# A nanobody against a WGR domain-containing protein

Our target was a WGR domain-containing protein from Anaerolineaceae.

Target sequence: MHLPGERLCYNLSMLMIKFVPEQKMARFYEVHVQSTLLDSHAVVCTWGSIKNGYHRVRMIKTQSIDEAEKIAKRIIQKKTKKGYAEMGP

Starting nanobody, numbered sequentially along the chain: QVQLQESGGGLVQSGGSLRLSCAASRNISDFLLMGWYRQAPGNQRELVASIFKNGFEVYVDSVKGRFTISRDIAENTVYLQMNSLNPEDTAVYYCKGFEPTLSGRDVYWGKGTQVTVSS

The predicted pose of the binder on its target:
């Protein structure tokens, strides 16, 4: 349990799945916020097909963890509008 | 430099059960996705079941209700419990691990274990 009112080492993440029943396919999209030791922050996106193992990774560098979280939340919203369901952090 | 080793395959009568194991050479909690695939002769390798790092499970329709994927993080092992087997389940079963890194390390496969279901 994290203490209230303090940002601990936890970073935002979300796994999202889109099922394409007519093609018997599932696509995934995972997004998380990552920080480095040099105060670098990024949004890391990973997506692909569960069926055949295809996937790609993308990194979006940001100036702060707050900026990274805002970008990650926008990505999550865009993906859910495109039919991805949130499966959890 | 990840090694995945399957075991637990064999010959079983229709209606029987088998439990496959996939032992990993390092911490399986590092994988975003682990799973089981199978390949019958003359066919392409196809997904059977997957489990994501957060515990979410995916099954193809033909095995739902009969197969269960699970893992034991302490033993670095992923399992596939296969119940109510039928001859159409005959195939080589492969374990897969996916670790998405910015350095491009990504997909690992085991050598496979044969499952043969007789009528």
């Amino acid at each position: 349990m994290h203490l209230p009112g303090e940002r601990l080492c936890y970073n935002l993440s979300m796994l999202m799945i889109k099922f394409v029943p007519e093609q018997k396919m599932a696509r995934f999209y995972e997004v998380h916020v990552q920080s480095t030791l040099l105060d670098s922050h990024a949004v890391v996106c990973t997506w692909g097909s569960i069926k055949n193992g295809y996937h790609r990774v993308r990194m979006i560098k940001t100036q702060s963890i707050d900026e990274a979280e805002k970008i990650a939340k926008r990505i999550i919203q865009k993906k859910t509008k495109k039919g991805y369901a949130e499966m959890g952090p | 430099q990840v090694q995945l080793q399957e075991s637990g395959g064999g010959l079983v009568q229709s209606g029987g059960s088998l439990r496959l194991s996939c032992a990993a050479s390092r911490n399986i909690s590092d994988f975003l996705l682990m799973g089981w695939y199978r390949q019958a002769p003359g066919n392409q390798r196809e997904l059977v079941a997957s489990i994501f790092k957060n515990g979410f499970e995916v099954y193809v329709d033909s095995v739902k209700g009969r197969f269960t994927i699970s893992r034991d993080i302490a033993e670095n092992t992923v399992y596939l419990q296969m119940n109510s087997l039928n001859p159409e389940d005959t195939a080589v079963y492969y374990c897969k691990g996916f670790e998405p890194t910015l350095s491009g390390r990504d997909v690992y496969w085991g050598k496979g274990t044969q499952v043969t279901v007789s009528s």

Every structure and effect here came from computational prediction, with no assay behind it.

## Round 1

With F to W at position 98 and P to L at position 100, both in CDR3, the binder's predicted hold loosened. F98 had rested against the target's T46 and H55, while P100 grazed T46 and V57. The variant could not be placed with confidence, so we could not tell which larger side chain was responsible. The starting design remained our reference.

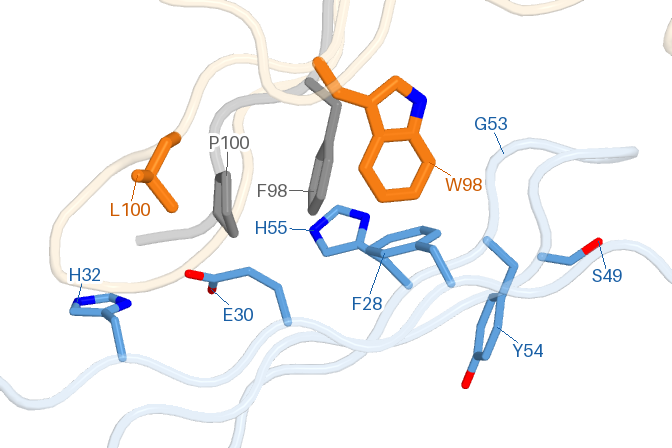
F to W at position 98 and P to L at position 100 near target F28, E30 and H55, with old side chains gray, new ones orange and target residues blue. Only one of the repeated predictions is pictured each time, with dashes for its possible hydrogen bonds; the discussion ignores those that don't recur across predictions.

## Round 2

L to V at position 32, in CDR1, was predicted to be unfavorable. Leucine had packed against the target's E30 and T46. The shorter valine may have lost that support, although there was no reliable pose to check. The reference stood.

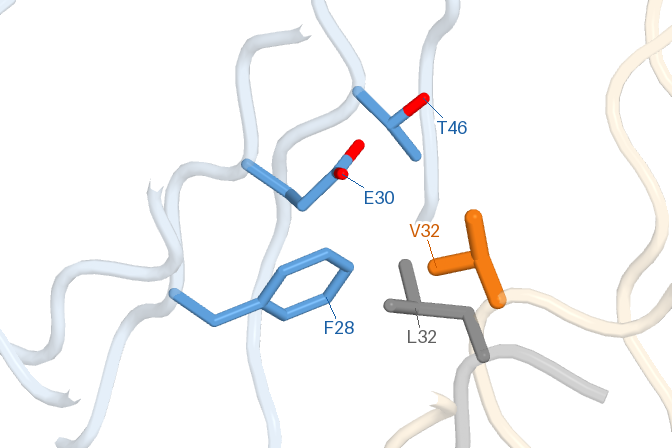
L to V at position 32, beside target F28, E30 and T46.

## Round 3

K to R at position 53, in CDR2, and F to I at position 98 were together predicted to enhance affinity. Lysine had found no steady partner, whereas arginine formed a salt bridge with the target's E30. I98 kept contact with target H55 but gave up T46, and the binder's N54 and F56 gained packing on target L15. The salt bridge was an appealing explanation, but this round could not separate the mutations. Both entered the reference.

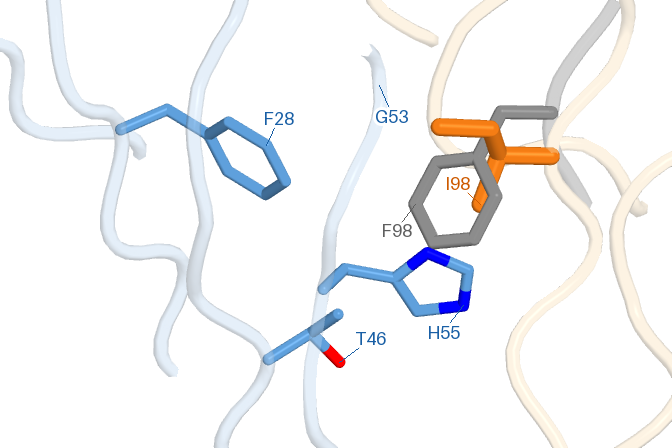
F to I at position 98, near target T46 and H55.

## Round 4

With L to Y at position 32, the predicted hold loosened sharply. The reference's leucine sat against target F28, E30 and T46, and a tyrosine ring was probably too bulky for that space. No dependable pose emerged, and we kept the reference.

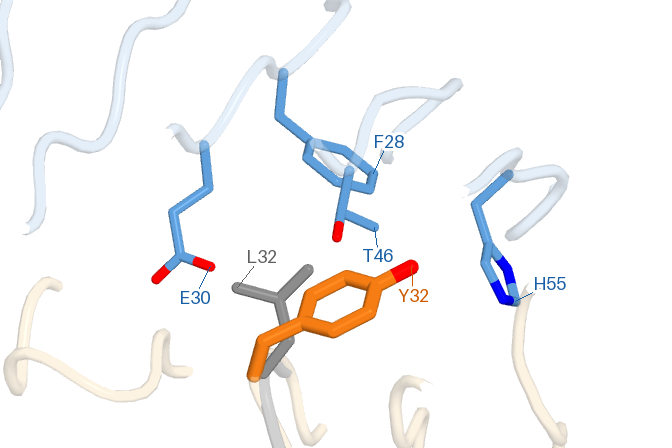
L to Y at position 32, laid onto the earlier design's pose, near target F28, E30 and T46.

## Round 5

F to L at position 52, in CDR2, with K to N at position 96, in CDR3, was computed to be unfavorable. F52 had covered a hydrophobic patch formed by target L15, I17, F28 and I50, while K96 only brushed target N52 and G53. Leucine may have covered that patch less well, but the pose was uncertain and the mutations were tested together. Neither was kept.

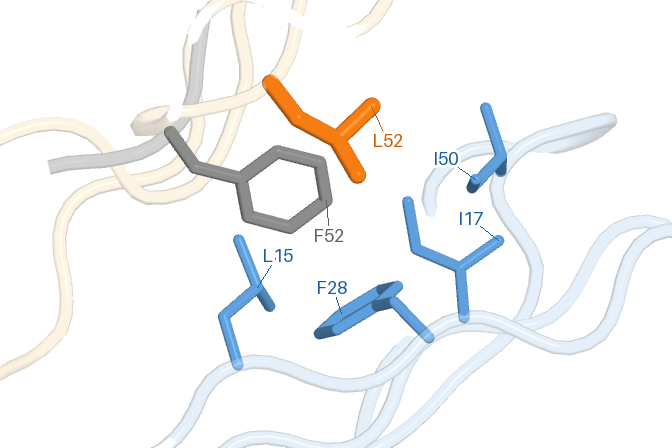
F to L at position 52, among target L15, I17, F28 and I50.

## Round 6

L to V at position 32, now alongside R53 and I98, was predicted to enhance affinity. Valine let go of target F28 but retained E30 and T46, and the binder's P100 settled onto target V44 and V57. Perhaps the smaller side chain let CDR3 sit closer. The same mutation had hurt in round 2, so its value apparently depended on the surrounding residues. This became the reference.

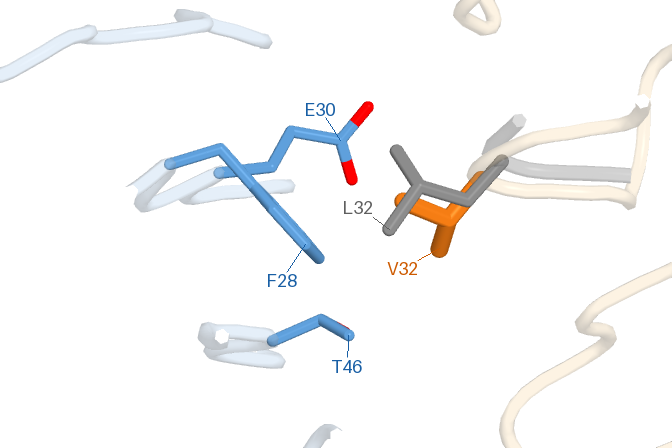
L to V at position 32, with target F28, E30 and T46.

## Round 7

With V to E at position 58, in CDR2, and D to F at position 106, in CDR3, the modelled hold weakened greatly. E58 still touched target I50, but now set a charge against a hydrophobic side chain. F106 packed on target V57, giving up the aspartate's hydrogen bond and packing with H55. Either mismatch could have been costly, and the reference stayed.

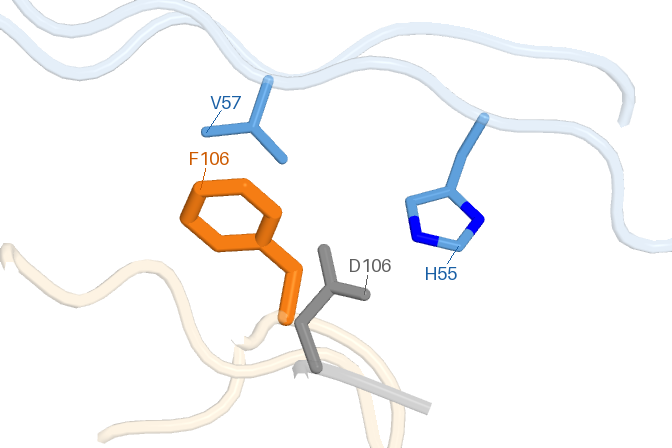
D to F at position 106, near target H55 and V57.

## Round 8

I to Y at position 98 with R to S at position 105, also in CDR3, was strongly unfavorable in the prediction. Tyrosine added target T46 to the H55 contact and hydrogen-bonded to the backbone of R56. S105 skimmed target V57, where arginine had made no lasting contact. Elsewhere the binder's L33 and N54 gained contacts, while its R53 lost packing on target H32. The contacts did not readily explain so large a drop, and both mutations were discarded.

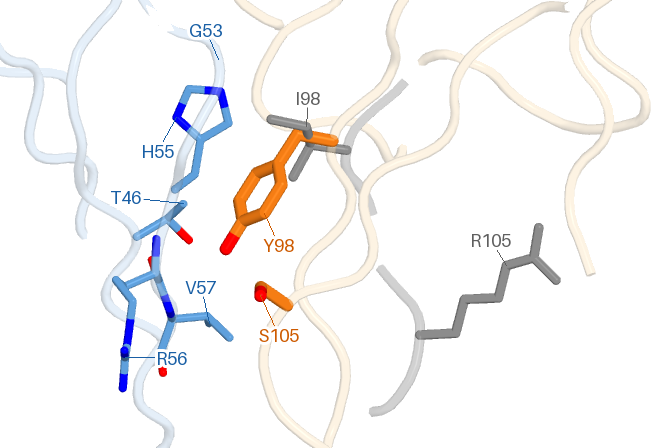
I to Y at position 98 and R to S at position 105, near target T46, H55, R56 and V57.

## Round 9

V to L at position 32 with I to Y at position 98 was predicted to reduce affinity substantially. L32 regained target F28, Y98 reached T46, and the binder's K96 hydrogen-bonded to H55. However, R53 slipped off target H32, and P100 off target V44. Extra bulk around T46 may have displaced those neighbors. The reference was unchanged.

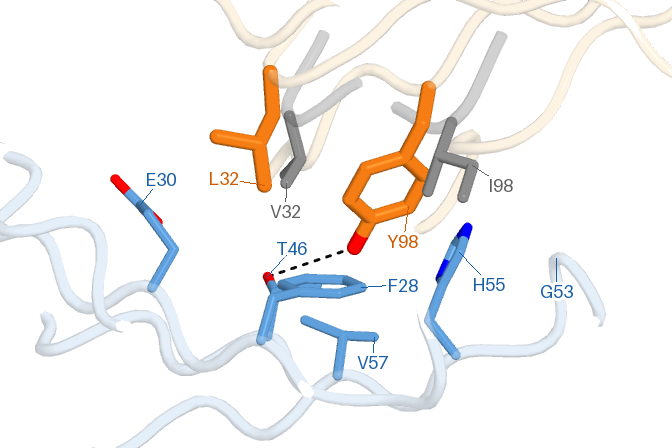
V to L at position 32 and I to Y at position 98, near target F28, E30, T46 and H55.

## Round 10

With E to T at position 57, in CDR2, and S to G at position 103, in CDR3, the predicted hold tightened. Neither position had a steady partner before or after, although the binder's L33 gained packing on target F28. Any benefit was presumably indirect, perhaps through loop shape or charge. We carried both forward.

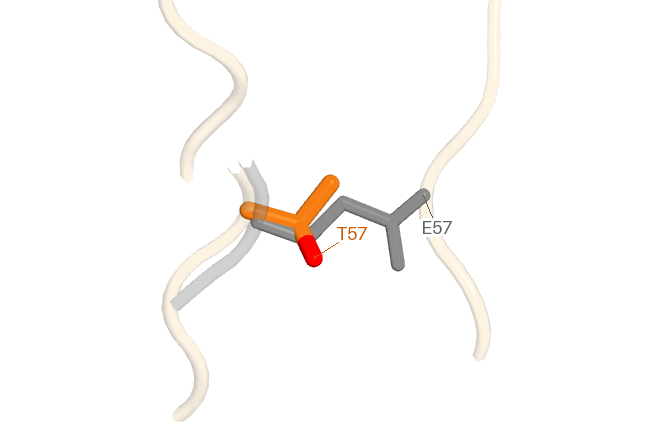
E to T at position 57, with no target residue close enough to be drawn.

## Round 11

N to L at position 54, in CDR2, with L to V at position 102, in CDR3, was computed to be highly unfavorable. N54 had packed on target L15 and hydrogen-bonded to the backbone of M87, a bond that leucine's side chain could not make. L102 had leaned on target M59. With no trustworthy pose for the variant, the cause stayed open, and the reference held.

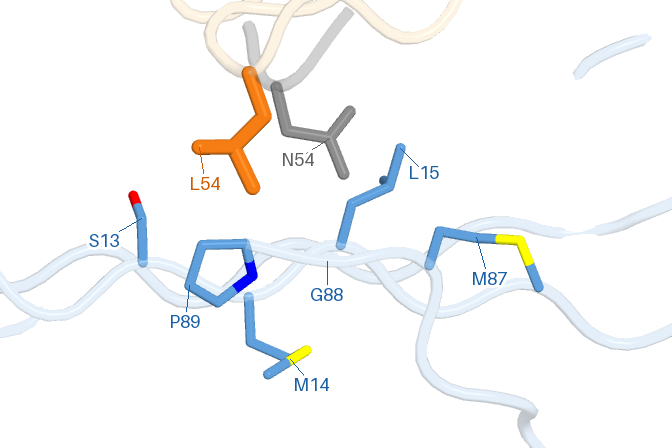
N to L at position 54, near target L15 and M87.

## Round 12

N to H at position 54 with T to S at position 101, in CDR3, gave a large predicted loss of affinity. Histidine stayed on target L15, but traded the M87 backbone bond for packing and a hydrogen bond with S13. At position 101, a glancing contact moved from target M59 to V57. Rounds 11 and 12 together suggested that the M87 bond mattered, though neither isolated it. We kept the reference.

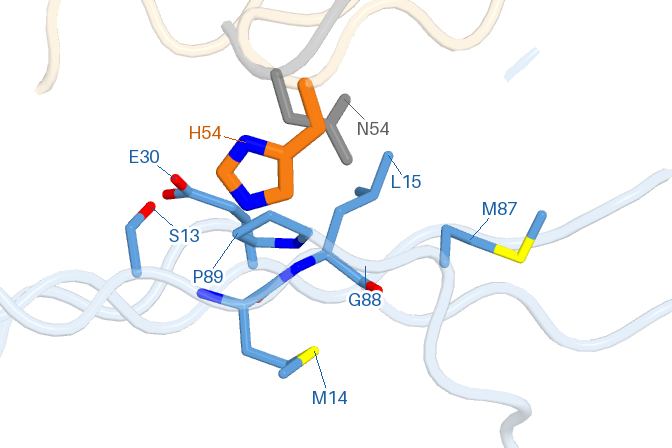
N to H at position 54, near target S13, L15 and M87.

## Round 13

With E to D at position 99 and L to Y at position 102, both in CDR3, the modelled hold grew firmer. Position 99 had no steady contact either way. Y102 left target M59 for P4, a proline whose ring offered a natural surface for an aromatic side chain. The binder's T101 also gained a backbone hydrogen bond to target Q34, and its V107 packed on H55. The loop seemed better seated, and the pair joined the reference.

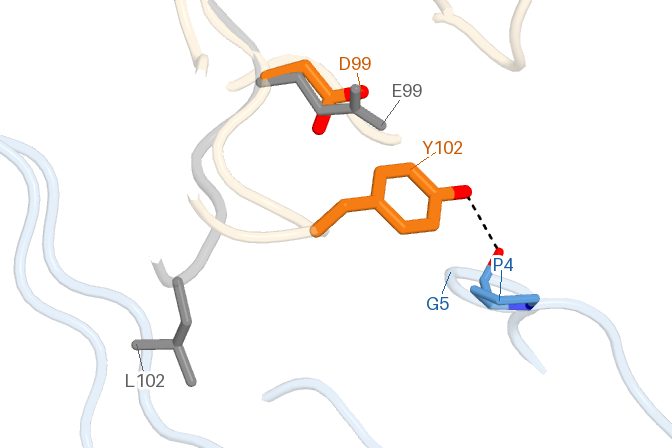
L to Y at position 102 and E to D at position 99, with the old binder laid onto the new pose, near target P4 and G5.

## Round 14

T to Y at position 101 had essentially no predicted effect. In place of the backbone bond to target Q34, tyrosine hydrogen-bonded to the backbones of L3 and G5 and packed on L3, R7, Q34 and T36. The binder's D99 formed a salt bridge with target R7, but its positive R26 also approached R7, and its V107 left H55. Gains and losses may have cancelled, and threonine stayed.

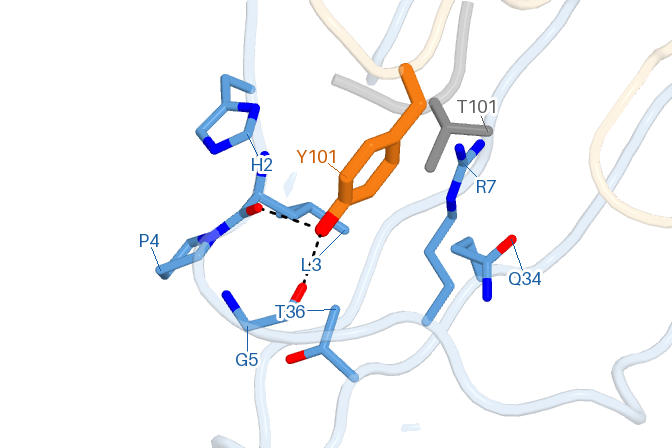
T to Y at position 101, near target L3, G5, R7, Q34 and T36.

## Round 15

V to L at position 32 was predicted to reduce affinity sharply. Leucine added target F28 to its E30 and T46 contacts, but the binder's L33 lost F28, P100 lost V44, and T101 lost its bond to Q34. In this background, a slightly longer side chain appeared to unseat both CDR1 and CDR3. Valine stayed.

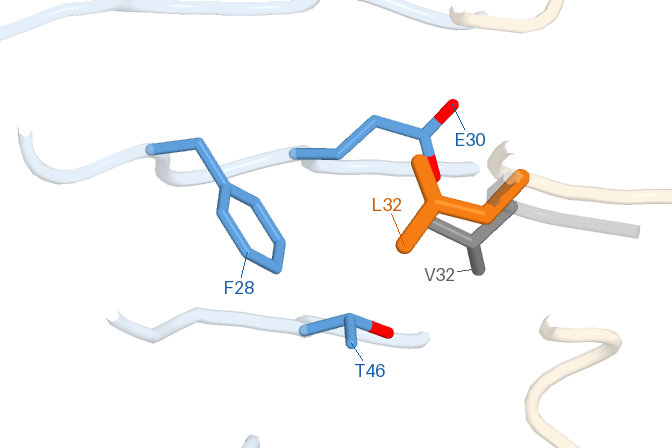
V to L at position 32, against target F28, E30 and T46.

## Round 16

With R to K at position 53, the predicted hold loosened. Arginine had formed a salt bridge with target E30 and packed on H32, despite lying near the positive R7. Lysine only grazed E30. Since the charge was unchanged, arginine's reach and flat guanidinium group were the likely advantage. We kept arginine.

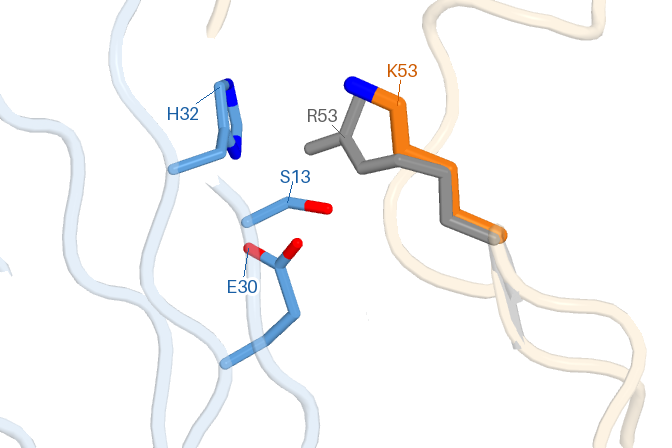
R to K at position 53, near target E30 and H32.

## What the predictions favored

The best design was the reference from round 13, with a confidently modelled interface and far better predicted binding than the start. It carried V32, R53, T57, I98, D99, Y102 and G103.

Final sequence: QVQLQESGGGLVQSGGSLRLSCAASRNISDFVLMGWYRQAPGNQRELVASIFRNGFTVYVDSVKGRFTISRDIAENTVYLQMNSLNPEDTAVYYCKGIDPTYGGRDVYWGKGTQVTVSS

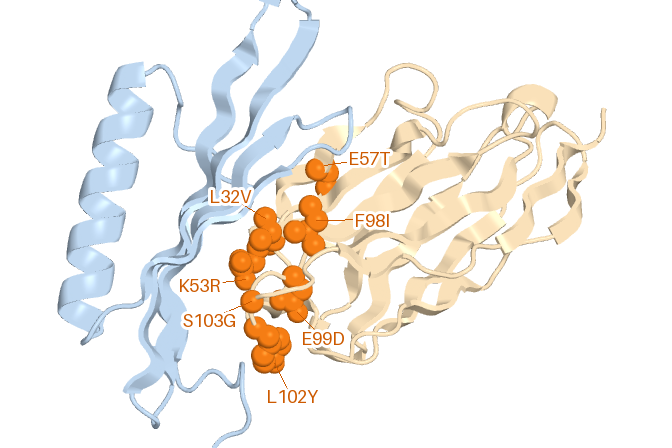
The whole final complex, with the target pale blue, the binder pale orange and side chains that differ from the start as orange spheres.

The predictions favored hydrophobic cover for the target's L15, I17, F28 and I50, supplied by the binder's L33, F52, F56 and V58. Around it they favored specific polar partners: arginine at 53 for target E30, asparagine at 54 for the M87 backbone, and aspartate at 106 for H55. The binder's D30 also paired with target R7.

Near target T46 and H55, compact side chains fared best: isoleucine at 98 and, once R53 and I98 were present, valine at 32. The rest of CDR3 placed P100 on target V44 and V57, the T101 backbone against Q34, and Y102 on P4.

The single mutations argued against tyrosine at 32, a late return to leucine there, and lysine at 53. Paired mutations warned, less conclusively, against larger aromatics at 98, a charge at 58, and replacing F52, N54 or D106. Above all, the predictions discouraged adding contacts that cost neighboring residues their own.